# Nanobody design against a VRR-NUC domain-containing protein

Target, a VRR-NUC domain-containing protein: MREKDIEEYLRKRAKEAGGKAYKFESPGNDGVPDRLVIFPGNNIYFVELKAPGKKPRPLQLKQMRDISSFGCEVLVIDSKDGVNEFIQEARGANG

Starting nanobody, numbered sequentially along the chain: DVQLVESGGGLVQAGGSLRLSCAASGFTLSDYNMYWGRQAPGKGREWVSGINSLGGRPAYASSVKGRFTISRDNAKNTLYLQMNNLKPEDTALYYCARSEFWTYGGTMFDYWGQGTQVTVSS

This is the structural model for those sequences.
Amino acid sequence: MREKDIEEYLRKRAKEAGGKAYKFESPGNDGVPDRLVIFPGNNIYFVELKAPGKKPRPLQLKQMRDISSFGCEVLVIDSKDGVNEFIQEARGANG
Amino acid sequence: DVQLVESGGGLVQAGGSLRLSCAASGFTLSDYNMYWGRQAPGKGREWVSGINSLGGRPAYASSVKGRFTISRDNAKNTLYLQMNNLKPEDTALYYCARSEFWTYGGTMFDYWGQGTQVTVSS
Repeated sequence: MREKDIEEYLRKRAKEAGGKAYKFESPGNDGVPDRLVIFPGNNIYFVELKAPGKKPRPLQLKQMRDISSFGCEVLVIDSKDGVNEFIQEARGANG
Repeated sequence: DVQLVESGGGLVQAGGSLRLSCAASGFTLSDYNMYWGRQAPGKGREWVSGINSLGGRPAYASSVKGRFTISRDNAKNTLYLQMNNLKPEDTALYYCARSEFWTYGGTMFDYWGQGTQVTVSS
């Protein structure tokens, strides 16, 4: 299972749950999380996607720490099961 | 040094309850995302429950939701897992874990304990 398979699954499950997973890019700021996932009710998540067992690179960790230091939700998902749990919790938190 | 020590495991009949404890040392437990995971014999590690350092509500794997409750006692620097209505499929080595960033799997755990055995007889 490759990272792109998990990304595609996240995109589908977010849409089915009434939200949207945007590709997140910030020119000049290498390493930002892969996706910005938004659900109704100001329910916003920065999501770093990885192939199973893979970890974020040092530059990605730096950006994730910066974003997290501002109080934003930053998480790592490396499986379809992780996507399912994320979607269930994100929808449960804001209903 | 960071250390996580689990306790409270044992043999219990189906339908029974156990409360697991995870004593943390070398760090402040409430500053990190904390988790319970489990590993049945011959199987991979399974994410069970987590509690977010940012004050978010606890999260549970669908297989345990409604039966297990994660909590923490900051004064004792201890994480808990209350397990109710136990089933034979809950039999596993249970361990607590820590991560800097929230996750739904073990890859991002930077420390975990040796575990405490829970055996549920039918």

All structures and binding outcomes here are computed predictions, not measurements.

1. The Y104T/T107G variant's predicted grip on the target is far looser than that of the starting design, which remains the baseline. In the binder's CDR3, Y104 lies against target L75, G82, E85 and F86, while T107 meets target G53 and K55 and hydrogen-bonds to D78. Both swaps shrink contacting side chains, but the variant cannot be placed reliably, leaving the cause unclear.

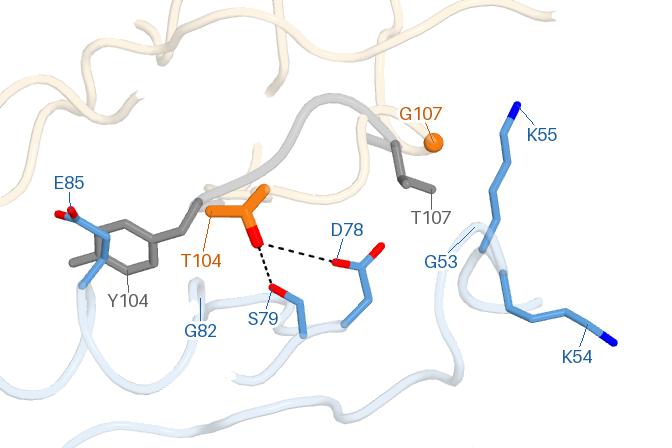
Y104T and T107G near target K55, D78, G82 and E85, with old side chains gray, new ones orange and target residues blue. In every panel, a dashed line is a polar contact in that particular model; the discussion ignores those that don't recur across predictions.

2. The F101V/T107G substitutions enhance predicted affinity and become the baseline. Binder F101 rests on target L61, M64, R65 and V74; the smaller valine sits against V76 instead. Binder G107 gives up the hydrogen bond to target D78, but neighboring M108 trades target P56 for D78, and binder F109 gains a backbone hydrogen bond to target K55. Smaller residues may let CDR3 settle differently.

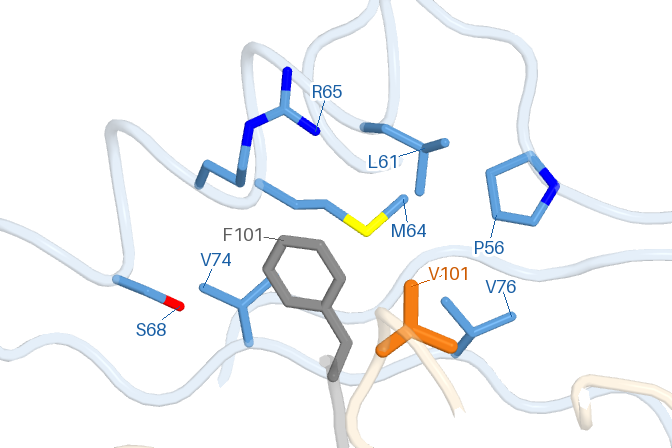
F101V among target L61, M64, R65, V74 and V76.

3. If V101I/G105Y is tested, it is expected to come out far behind the baseline. Binder V101 contacts target V76, and binder G105 grazes target D78. The added bulk may crowd the loop, though no dependable binding mode emerges to show this.

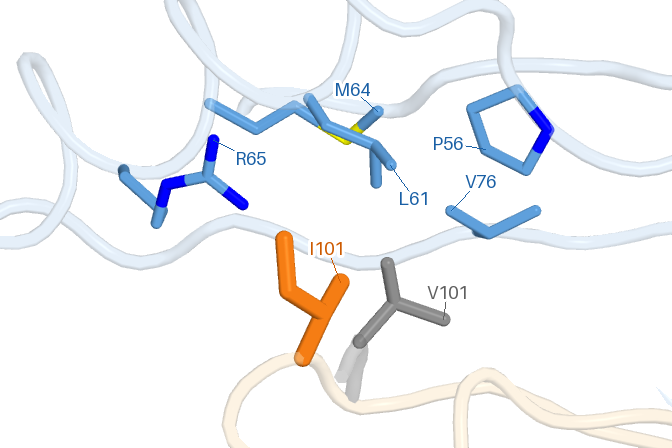
V101I near target P56, L61 and V76.

4. The computed verdict on R57Y/M108T is greatly reduced binding. R57 in CDR2 only brushes target E89, G92 and A93, whereas binder M108 nestles against target K55, V76 and D78. Threonine may be too short to replace methionine there, but the variant's placement is uncertain and either swap could be responsible.

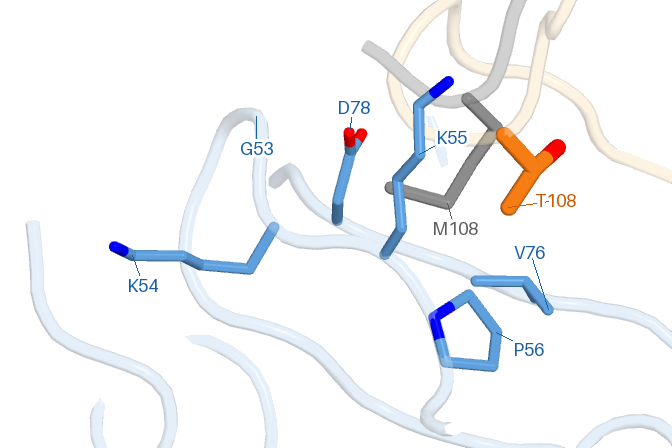
M108T beside target K55, V76 and D78.

5. Checked in silico, T103F/G107Q looks like a downgrade. Binder T103 hydrogen-bonds to the backbone of target V76; phenylalanine, lacking a hydroxyl, merely skims that residue. Binder Q107 finds no steady partner, and binder Y104 loses target G82. The missing hydrogen bond plausibly contributes.

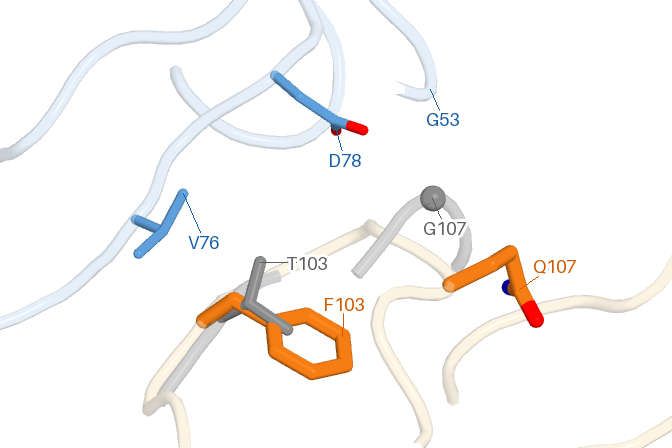
T103F and G107Q near target G53, V76 and D78.

6. Relative to the baseline, N52H/G55N makes the modelled interaction stronger, and both swaps are kept. Neither CDR2 position holds the target steadily beforehand; afterward, H52 just reaches target E73 and N55 remains unengaged. Binder R57, however, gains a salt bridge to target E73, suggesting an indirect benefit through the loop's positioning.

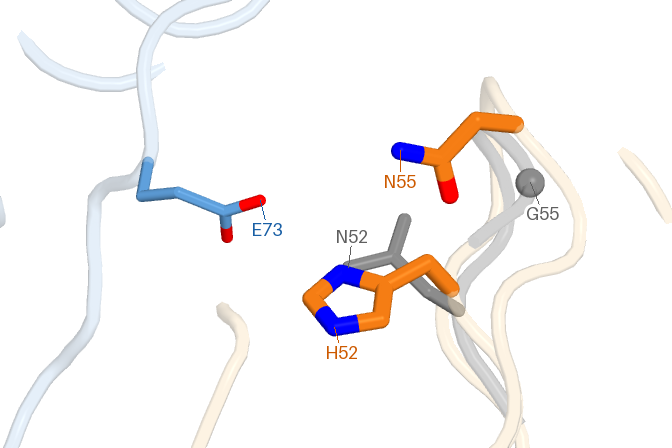
N52H and G55N with target E73.

7. The Y104N/F109E variant's predicted grip is much looser than the baseline's. Binder Y104 spans target L75, G82, E85, F86 and E89, and binder F109 has a backbone hydrogen bond to target K55. Trading both rings for polar groups may remove useful packing, but there is no trustworthy complex to inspect.

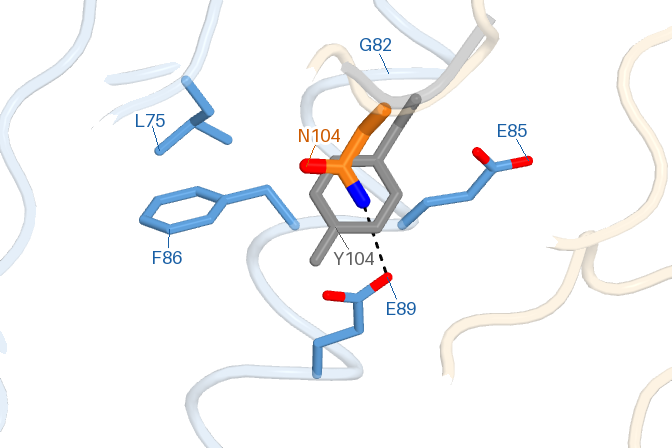
Y104N among target L75, G82, E85, F86 and E89.

8. The Y104F/G107L substitutions sharply reduce predicted affinity. Binder F104 keeps tyrosine's contacts except target G82. Binder L107 loses glycine's backbone hydrogen bond to target K55, and neighboring M108 also leaves K55. Leucine may distort this stretch of CDR3, although the missing tyrosine hydroxyl could matter too.

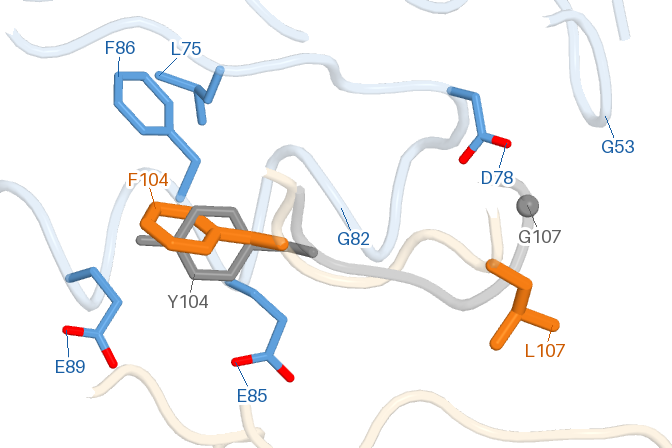
Y104F and G107L near target L75, D78, G82 and F86.

9. If Y104T/G106P is tested, it is expected to come out ahead, so it becomes the baseline. Binder T104 gives up target L75 and E89, keeps G82, E85 and F86, and adds a hydrogen bond to the G82 backbone. Binder W47 now meets target E85, and binder D110 forms a salt bridge with target K55 as binder G107 loses its bond there. The new P106 has no steady contact but may stiffen CDR3. Since Y104T also appears in trial 1, its value seems to depend on the surrounding sequence.

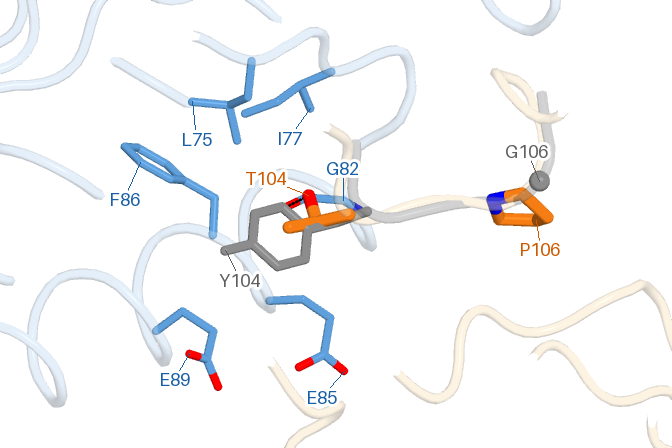
Y104T and G106P near target G82, E85 and F86.

10. The computed verdict on V101Y/G107K is much weaker binding. Binder Y101 keeps target V76 and adds P56, L61 and M64, while binder K107 leans on target G53. Elsewhere, binder W47, T104 and M108 lose target E85, F86 and V76, respectively. The larger side chains may gain their contacts by displacing more useful ones.

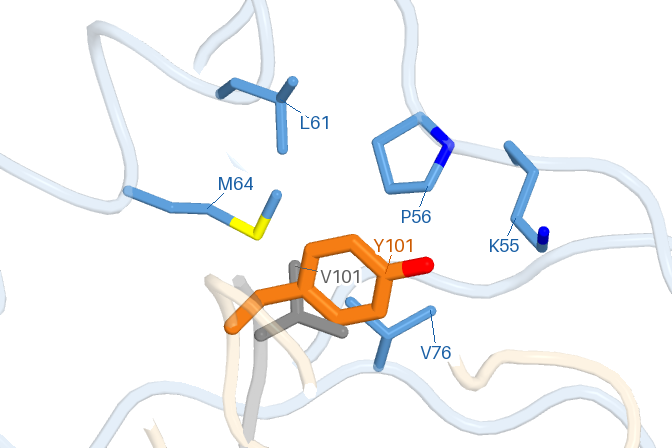
V101Y among target P56, L61, M64 and V76.

11. Checked in silico, T104R/G107K looks like a major downgrade. Binder R104 abandons threonine's site around target G82 for a salt bridge with E73, while binder K107 meets target V76 and pairs with D78. The nanobody binds in a different pose, where the new charge pairs apparently cannot make up for the old fit.

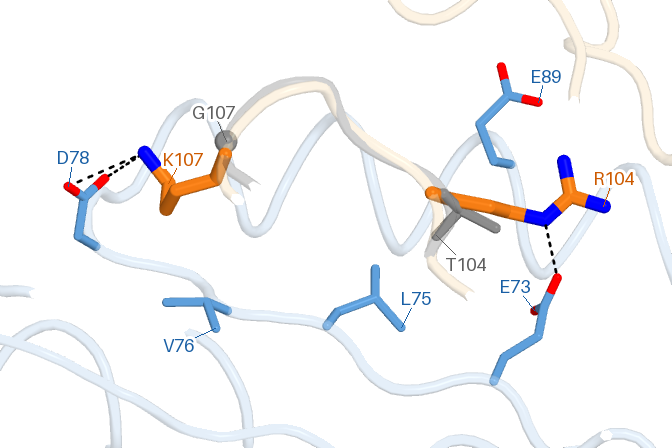
T104R and G107K near target E73, V76 and D78, with the old binder laid onto the new pose.

12. Relative to the baseline, H52N/D110W makes the modelled interaction weaker. Binder position 52 is peripheral with either residue. Binder W110 still lies against target K55 but cannot form aspartate's salt bridge. The salt bridge from binder E100 to target R65 also disappears, as does binder F109's backbone bond to target K55, so lost polar pairing is a likely cost.

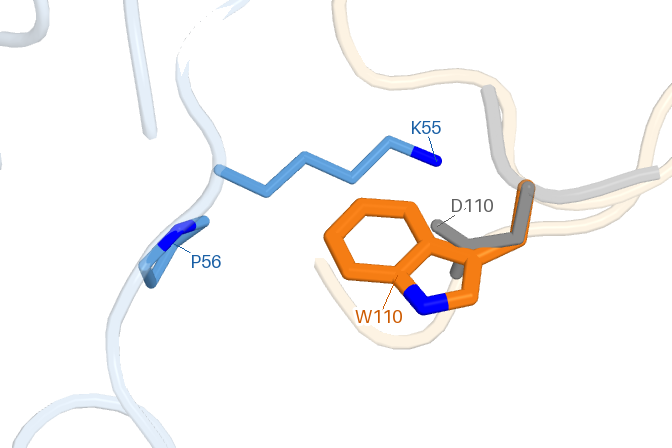
D110W beside target K55 and P56.

13. The E100Y/G107K variant's predicted grip is far looser than the baseline's. Tyrosine removes the charge that pairs binder E100 with target R65, and lysine adds a long side chain where binder G107 skims target G53, K55 and D78. With no reliable placement, either swap could be at fault.

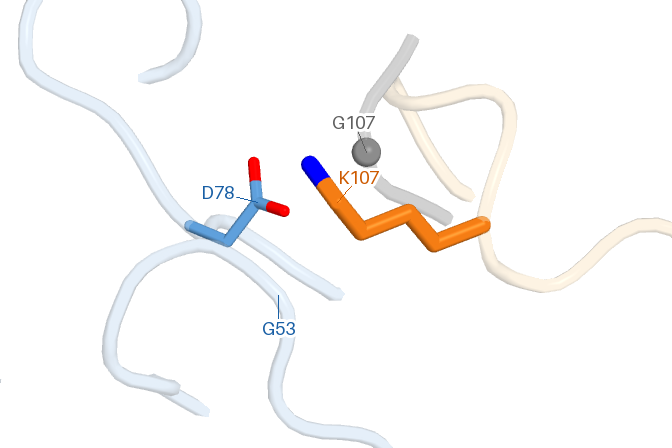
G107K near target G53 and D78.

14. The E100Y/G107H substitutions greatly reduce predicted affinity, again leaving the binding mode unresolved. Histidine in place of lysine brings no rescue. That fits a need for the salt bridge to target R65, a lack of room at binder position 107, or both.

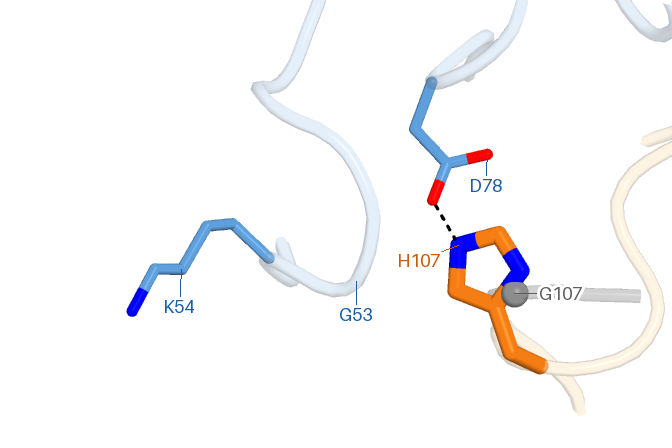
G107H near target G53, K54 and D78.

15. If L54F/T103I is tested, it is expected to fall far behind the baseline. L54 in CDR2 rests on target S68, and binder T103 bonds to the backbone of target V76. Isoleucine keeps threonine's branching but lacks its hydroxyl, echoing trial 5. The bulkier F54 may also interfere; the modelled complex is too uncertain to tell.

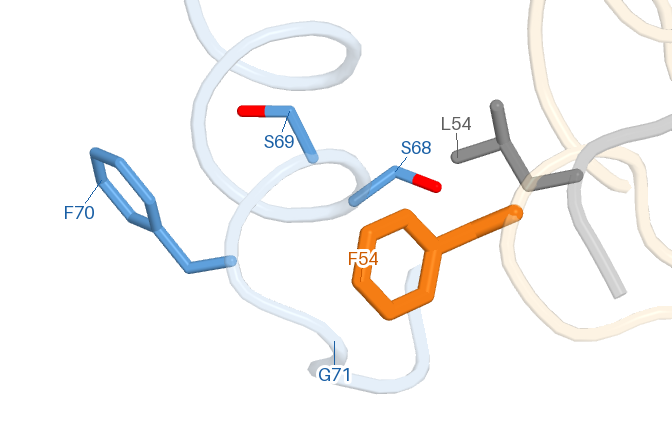
L54F near target S68, S69 and F70.

16. The computed verdict on R57H/W102N is severely reduced binding. Binder H57 loses the salt bridge to target E73. Binder N102 retains tryptophan's contact with target L75 and its backbone pairing with V76, and adds a hydrogen bond to the target's V74 backbone. The lost charge pair and smaller hydrophobic surface may outweigh that addition.

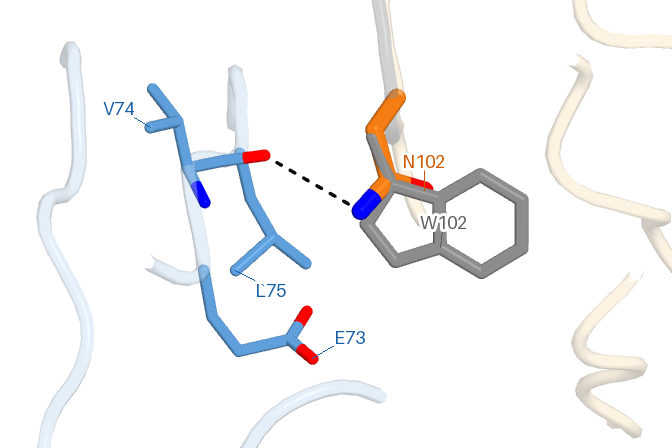
W102N beside target E73, V74 and L75.

17. Checked in silico, T104H/G107H looks like a steep downgrade. Binder H104 keeps threonine's packing but trades the hydrogen bond to target G82 for one to E89, and binder H107 bonds to target D78. Target E89 gains binder R57 and W102 as partners but loses Y60 and K65, while binder D110 loses its salt bridge to target K55. The rearranged network appears to be a poor exchange.

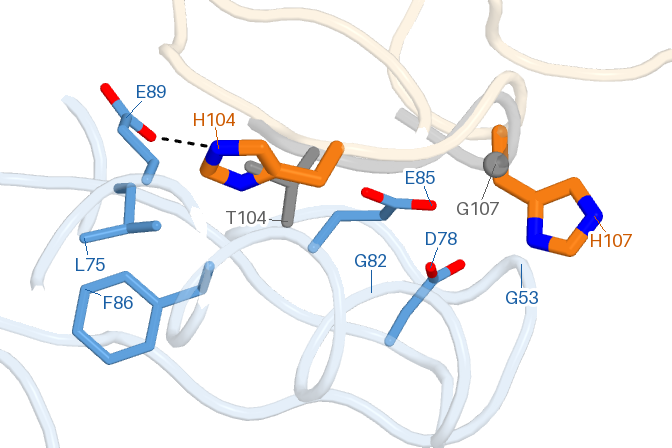
T104H and G107H near target D78, G82, E85 and E89.

The best design is the baseline from trial 9, carrying N52H, G55N, F101V, Y104T, G106P and T107G. It is predicted to bind far better than the start, with a confidently modelled interface.

Final sequence: DVQLVESGGGLVQAGGSLRLSCAASGFTLSDYNMYWGRQAPGKGREWVSGIHSLNGRPAYASSVKGRFTISRDNAKNTLYLQMNNLKPEDTALYYCARSEVWTTGPGMFDYWGQGTQVTVSS

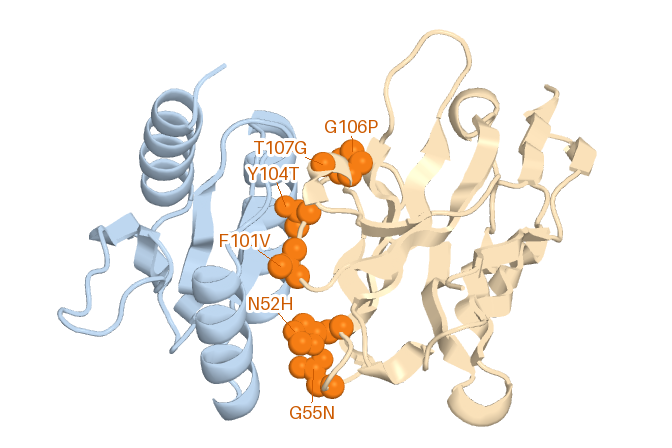
The final complex, with the target pale blue, the binder pale orange and side chains that differ from the start as orange spheres.

The predictions favor a CDR3 that lies along the target strand containing L75 and V76. On the binder, that means compact V101, aromatic W102 with its backbone pairing, and long, flexible M108. Small hydroxyl-bearing side chains at binder positions 103 and 104 bond to the target backbone at V76 and G82.

Around this core, the favored design pairs binder R57, K65, E100 and D110 with target E73, E89, R65 and K55, respectively. Binder W47 and L54 add packing against target E85 and S68. Binder H52, N55 and P106 may help shape the loops, though paired swaps leave individual contributions unresolved.

The predictions argue against removing those charges or hydroxyls, and against bulk at binder position 107, where every variant replacing glycine fares worse, always alongside another swap. Extra contacts from larger side chains are not favored when they come at the cost of the existing fit.